# Side-chain replacements in a minibinder against Holliday junction resolvase

The starting design is a 76-residue minibinder that lays two helices against its target, Holliday junction resolvase.

Target sequence: MHQQTGASSMTHDHLVTRAERFLKNMGCGVVFSDRFKAATHNGEQPDAIGWRDSVSLLIECKASRADFLADKKKRFRIDAEKGMGEWRFYMCPPGLIKPEELPFGWGLLYCHPKKVERVHGIPTNTQIWSGRPFEVANKRCELQLMYSALRRMEIRGHLKEIYDGIPVKESA

Starting design: MDYNLRPPGKSKEEIIKHIFNLLKFLVQDIEFSYEELKKEYKSGNKKKAIKYASYIIFSIEMIKELLKVLEELLEE

A model of the two together, with the target as the first chain:
Amino acid sequence: MHQQTGASSMTHDHLVTRAERFLKNMGCGVVFSDRFKAATHNGEQPDAIGWRDSVSLLIECKASRADFLADKKKRFRIDAEKGMGEWRFYMCPPGLIKPEELPFGWGLLYCHPKKVERVHGIPTNTQIWSGRPFEVANKRCELQLMYSALRRMEIRGHLKEIYDGIPVKESA
Amino acid sequence: MDYNLRPPGKSKEEIIKHIFNLLKFLVQDIEFSYEELKKEYKSGNKKKAIKYASYIIFSIEMIKELLKVLEELLEE
């Protein structure tokens, strides 16, 4: 079956939006998408990455089979210790990637029009802390992403807002 | 460098089964990339043709590594 057969046309940008939302729903207090560009030691630019406390969760969005093939060749995919994310998932249109072909440790999400299906390797709330497939994740590069974000806040005069405390939501 | 090929908590049989699945999909990736290579070459899209040729080369390299691991597991 050719890729031009009218399978649901889901753009990479749409997948990234859904990946950001998924990470927030997983309890990540901080989530960056690929709209945030920063230099890192390993050259990795995650499509979406989030942190739940110190545990990192990374989503790579693949809109086509060719994109998946290109991803497999990247240095930080070949040497898993050079990659970011203690949890790593692919997100794609349904069926584009099969669970049987995943690299060891990678999970799989299918992005449907109205829901994200947890196909393989997605942790429960308690598994996030104890079942991390990539315990040796590139924390130096993760720190570089966070540093770059904080540095931009500093340059724009907003970093000092961290001293203002966490906003208290007014209840009825 | 091969810690992902011997993940903790997986039995020898589970690893072997996964290797067979990976090999199957790598063969399919070579077939897909070959058909795309032919199509792009006929269309004059030289850069895309070179890209698909590189996917074939990488898939062959991965097959070689997986077969080395499989051989070691079968000899244990």

The binder's first helix runs along the target from Lys98 to Phe104 and reaches target Arg65, Leu69 and Lys72. Its second helix rests on the target between Leu69 and Ile78. All structures and binding effects here are computed, and would take experiments to confirm. Each step is compared with the incumbent, the best design so far.

## Step 1: Y3F+F32L+S54N

Problem: Binder Phe32 rests on target Arg65 and Leu69, while binder Tyr3 and Ser54 graze target Phe134 and Lys73, respectively. What does Y3F+F32L+S54N do?

Solution: It is predicted to impair binding, and the incumbent stays. The model cannot place the variant reliably. Leucine may cover less surface than the ring at 32, but no single replacement can be blamed.

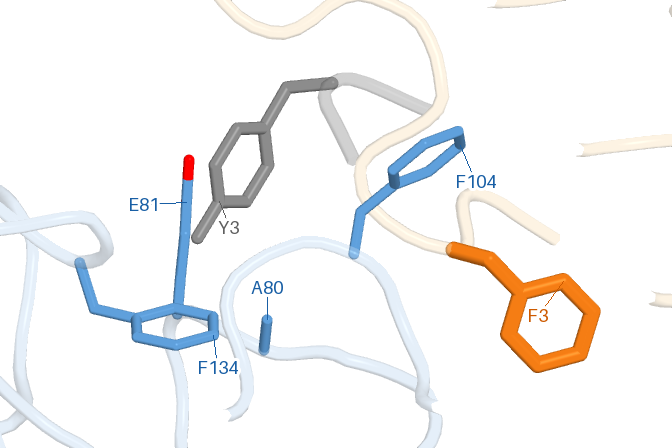
Y3F laid onto the incumbent's pose, with the old side chain gray, the new one orange, and target residues, including Phe104 and Phe134, blue. The close-ups each come from a single predicted structure, whose polar contacts are dashed; the description keeps to bonds found in a majority of the models.

## Step 2: H18K+L22F+Y55V

Problem: Binder His18 hydrogen-bonds to the backbone of target Leu102 and touches Phe104. Binder Leu22 meets target Glu101, and binder Tyr55 covers target Leu69, Ala70 and Lys73. How does H18K+L22F+Y55V fare?

Solution: The variant is less likely to bind, by the model, and has no dependable pose. A lost hydrogen bond, crowding at 22 or reduced coverage at 55 could each contribute.

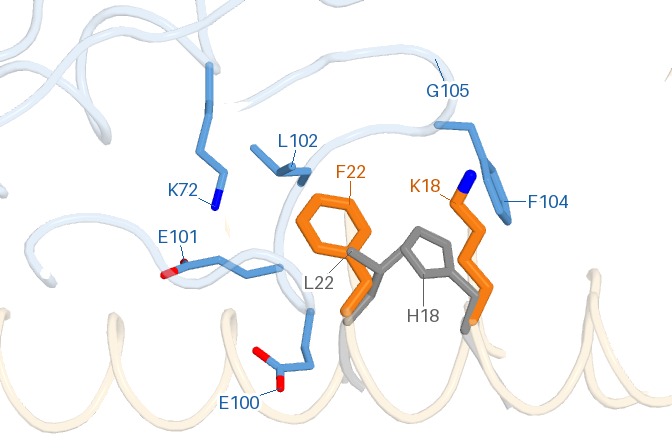
H18K+L22F overlaid on the incumbent's pose, near target Glu101, Leu102 and Phe104.

## Step 3: N21A+F25N+Y55F

Problem: Binder Asn21 touches target Glu100, binder Phe25 spans target Lys98, Glu100 and Glu101, and binder Tyr55 covers target Leu69, Ala70 and Lys73. What follows from N21A+F25N+Y55F?

Solution: The set is predicted to destabilize the complex, and its contacts are uncertain. A ring can lie across the hydrocarbon stems of charged side chains, a job that small, polar Asn25 probably does poorly.

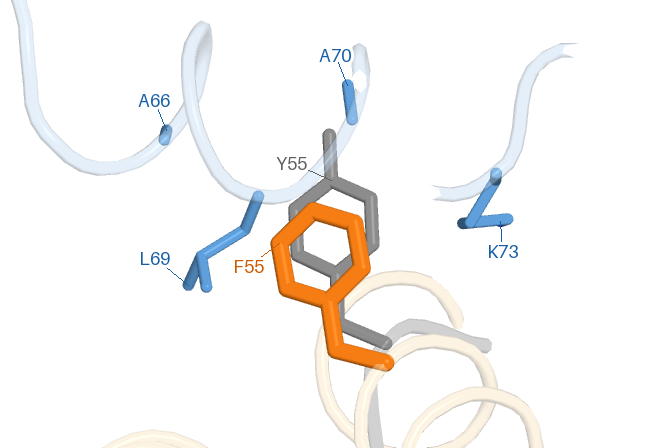
Y55F beside target Ala66, Leu69, Ala70 and Lys73.

## Step 4: F58E

Problem: Binder Phe58 nestles against target Lys72, Lys73 and Ile78. Does F58E, which puts an acid near two lysines, suit this patch?

Solution: The replacement is predicted to impair binding, and no clear pose emerges. The lysine stems and Ile78 seem to reward nonpolar coverage more than an opposite charge.

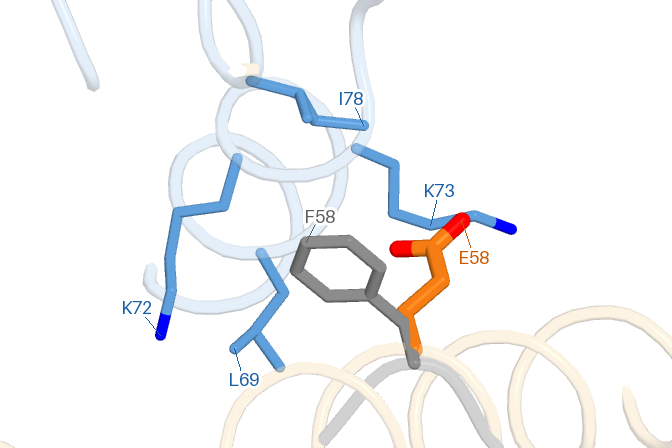
F58E superimposed on the incumbent's pose, with target Lys72, Lys73 and Ile78.

## Step 5: L22K+F25R+Y55H

Problem: Binder Leu22 and Phe25 both touch target Glu101, and binder Tyr55 lies over target Leu69, Ala70 and Lys73. What happens when L22K+F25R+Y55H introduces two positive charges and a smaller ring?

Solution: By the model, binding becomes less likely. With no trustworthy pose, salt bridges cannot be assessed, but any attraction may fail to repay the lost nonpolar contact.

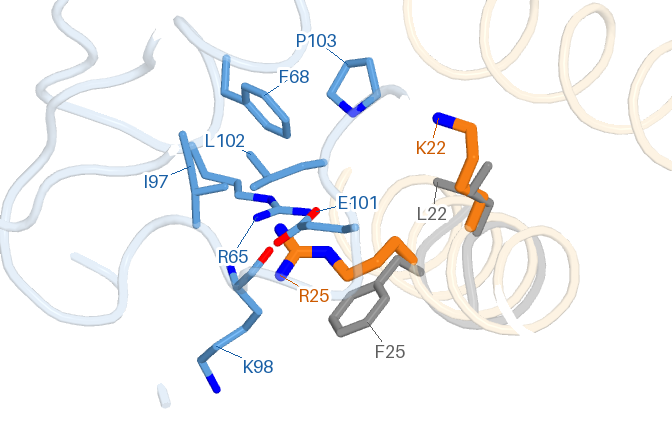
L22K+F25R laid onto the incumbent's pose, near target Arg65, Lys98 and Glu101.

## Step 6: M1S+L5F+F25I

Problem: Binder Met1 and Leu5 brush target Asp79 and Phe104, respectively, while binder Phe25 covers target Lys98, Glu100 and Glu101. What is the effect of M1S+L5F+F25I?

Solution: These replacements are predicted to destabilize the complex, leaving its geometry unresolved. Isoleucine is nonpolar but may lack the breadth of a ring, though the two loop changes could also matter.

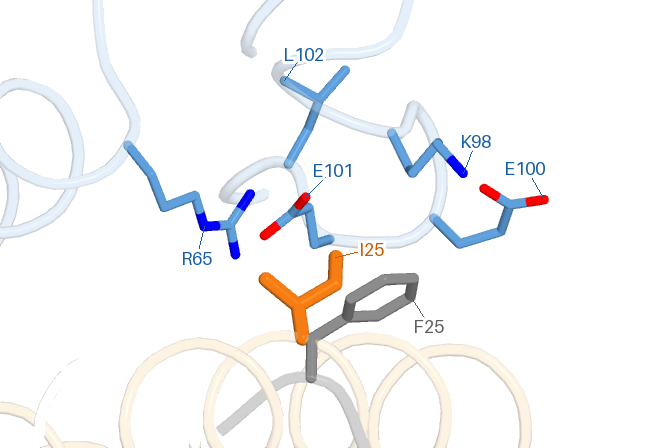
F25I overlaid on the incumbent's pose, with target Lys98, Glu100 and Glu101.

## Step 7: L22V+F25L+F58Q

Problem: Binder Leu22 and Phe25 share target Glu101, and binder Phe58 meets target Lys72, Lys73 and Ile78. Where does L22V+F25L+F58Q lead?

Solution: It is predicted to impair binding and yields no reliable contacts. Shrinking two nonpolar side chains and making a third polar plausibly loosens the fit of both helices.

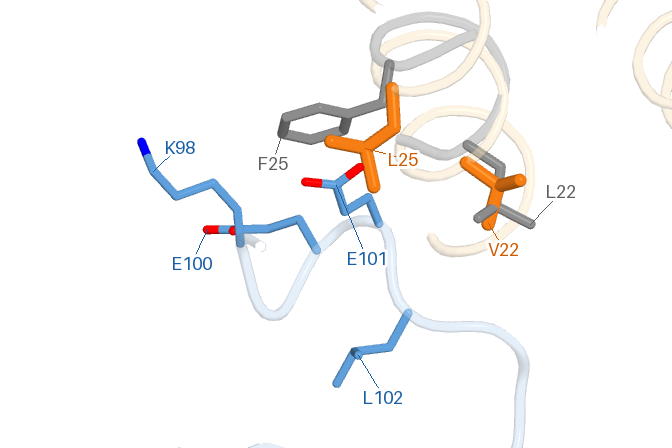
L22V+F25L superimposed on the incumbent's pose, near target Lys98, Glu100 and Glu101.

## Step 8: L22R+Y52F+F58E

Problem: Binder Leu22 contacts target Glu101, binder Tyr52 skims target Ala66, and binder Phe58 covers target Lys72, Lys73 and Ile78. How does L22R+Y52F+F58E compare?

Solution: The model rates it less likely to bind and finds no settled pose, so the starting design remains the incumbent. F58E, unfavorable alone in step 4, may be explanation enough.

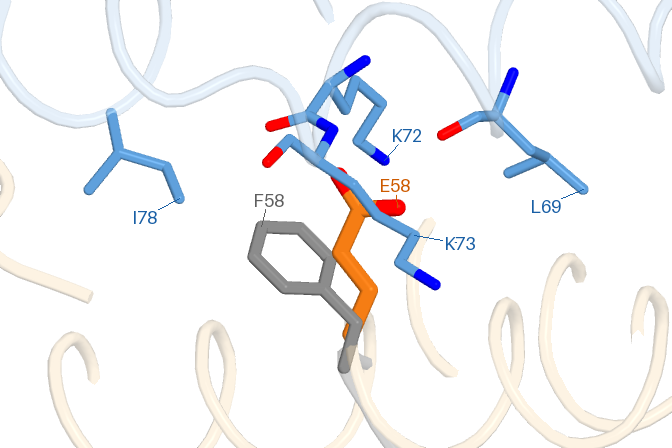
F58E laid onto the incumbent's pose, beside target Leu69, Lys72, Lys73 and Ile78.

## Step 9: Y55F

Problem: Binder Tyr55 sits on target Leu69, Ala70 and Lys73. What does Y55F do alone, removing only the hydroxyl?

Solution: It is predicted to stabilize the complex, and the variant becomes the incumbent. Phe55 keeps those partners and adds target Ala66, suggesting that a plain ring better suits this largely nonpolar helix face. The loss in step 3 therefore probably comes from the accompanying replacements.

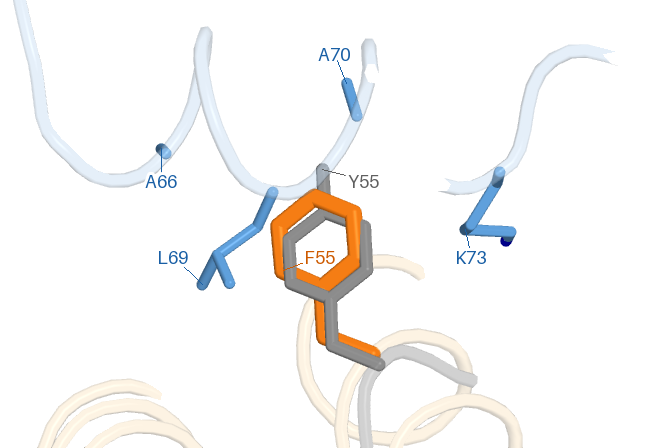
Y55F with target Ala66, Leu69, Ala70 and Lys73.

## Step 10: L5A+P7D+F32Y

Problem: Binder Pro7 leans on target Phe104, which binder Leu5 only grazes, and binder Phe32 meets target Arg65 and Leu69. What comes of L5A+P7D+F32Y?

Solution: The combination is predicted to impair binding severely, with no credible pose. Aspartate may be a poor neighbor for the target's ring, and a hydroxyl at 32 may be awkward to bury, but these effects cannot be separated.

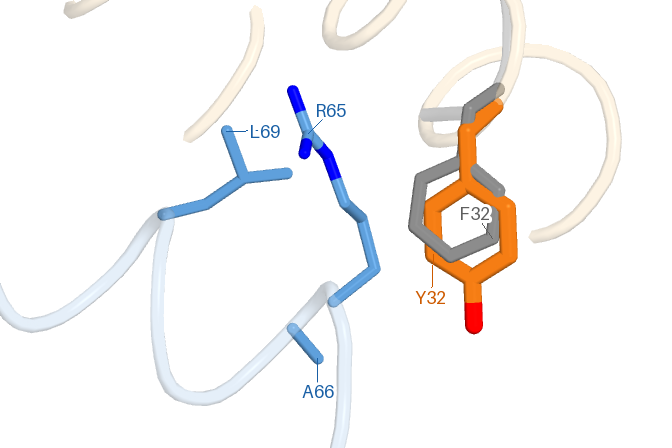
F32Y near target Arg65, Ala66 and Leu69.

## Step 11: Y52F

Problem: In the current incumbent, binder Tyr52 rests against target Ala66. What does removing its hydroxyl with Y52F do?

Solution: Predicted binding is essentially unchanged, and the incumbent stays. Phe52 contacts the same alanine, so the hydroxyl appears to matter little.

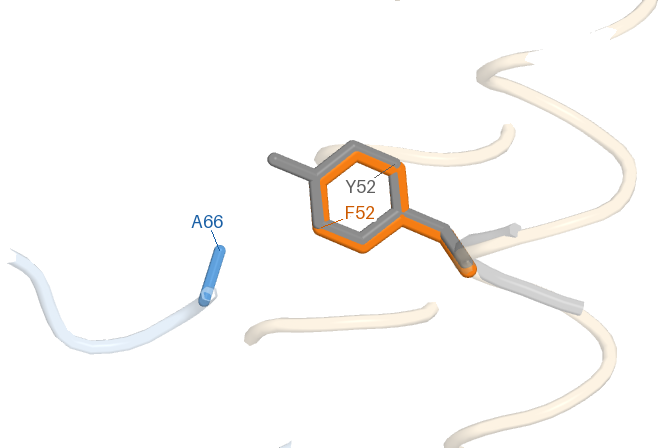
Y52F beside target Ala66.

## Step 12: L22E

Problem: Binder Leu22 lies against target Glu101. How does the complex respond to L22E?

Solution: This single replacement is predicted to destabilize it greatly, and the binder cannot be placed with confidence. Repulsion between the glutamates probably compounds a loss of packing. Charge may not be everything, since variants carrying lysine, arginine, valine or phenylalanine here also lose, though always alongside other changes.

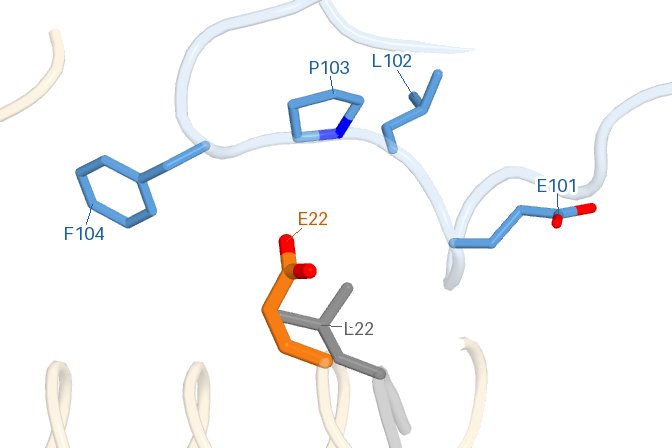
L22E with target Glu101, Leu102, Pro103 and Phe104.

## Step 13: D2R+Q28K+Y52F

Problem: Binder Asp2 touches target Ile78, binder Gln28 has no lasting target partner, and binder Tyr52 meets target Ala66. What does D2R+Q28K+Y52F bring?

Solution: It is predicted to improve binding, and all three replacements enter the incumbent. Binder Arg2 only brushes Ile78, binder Lys28 gains contact with target His2, and Phe52 stays on Ala66. Since Y52F alone is neutral, the gain probably involves one or both of the others.

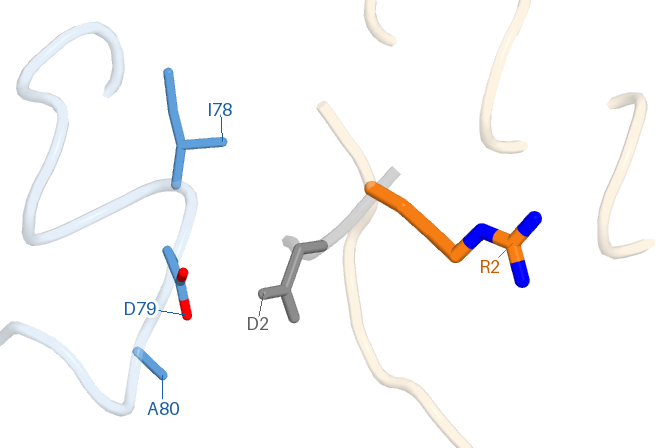
D2R near target Ile78, Asp79 and Ala80.

## Step 14: L26S+E35K+E65R

Problem: Binder Leu26 just reaches target Lys72, while binder Glu35 and Glu65 make no persistent target contact. How does L26S+E35K+E65R fare?

Solution: The variant is more likely to bind, by the model, and takes over as incumbent. None of the new side chains holds a target contact, so contacts do not explain the gain. A longer-range effect of the added positive charge is one possibility.

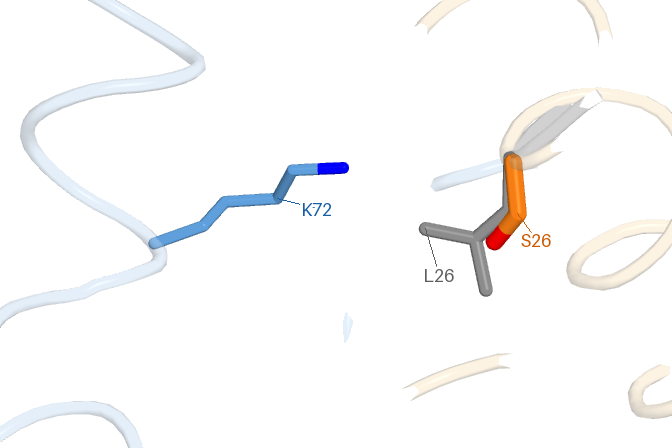
L26S beside target Lys72.

## Step 15: L5F+H18F+F25N

Problem: Binder Leu5 skims target Phe104, binder His18 touches that ring and hydrogen-bonds to target Leu102, and binder Phe25 spans target Lys98, Glu100 and Glu101. What results from L5F+H18F+F25N?

Solution: The set is predicted to impair binding sharply, and the incumbent stands. No convincing pose appears. Phe18 cannot make the side-chain hydrogen bond and Asn25 offers little nonpolar surface, so either may contribute.

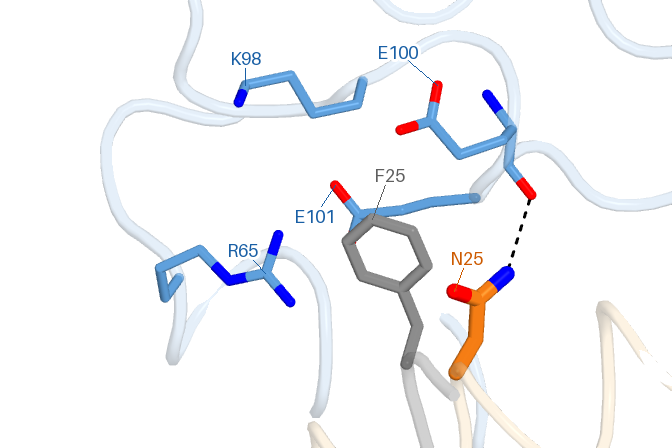
F25N with target Arg65, Lys98, Glu100 and Glu101.

## The final design and what the predictions favor

The best design carries D2R+L26S+Q28K+E35K+Y52F+Y55F+E65R. By the model, it is far more likely to bind than the start, and its interface is confidently predicted.

Final design: MRYNLRPPGKSKEEIIKHIFNLLKFSVKDIEFSYKELKKEYKSGNKKKAIKFASFIIFSIEMIKRLLKVLEELLEE

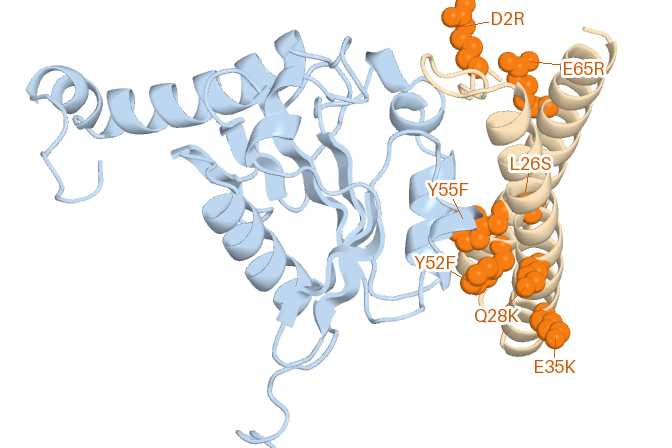
The whole final complex, with the target pale blue, the binder pale orange and side chains that differ from the start as orange spheres.

The predictions favor nonpolar coverage, even where the target is charged. On the binder's first helix, that means Leu22 and Phe25 against target Glu101 and its neighbors, and Phe32 against target Arg65 and Leu69. On the second, it means Phe55 on the target face from Ala66 to Lys73, and Phe58 on target Lys72, Lys73 and Ile78. Single replacements support the choices at 22, 55 and 58, while the evidence at 25 and 32 comes from combinations. Position 52 accepts tyrosine or phenylalanine.

Polar contacts complete the modelled interface. Binder His18 hydrogen-bonds to the backbone of target Leu102, and binder Tyr3 pairs backbone to backbone with target Ile78. Binder Asp29, never replaced, forms salt bridges with target Arg65 and Lys72 despite lying near target Glu101.

Added positive charge appears welcome at the binder's periphery, though it is tested only in groups. The predictions argue against shrinking the central side chains, against acids at 22 or 58, and against trading a well-packed ring for a charge merely because an opposite charge lies nearby.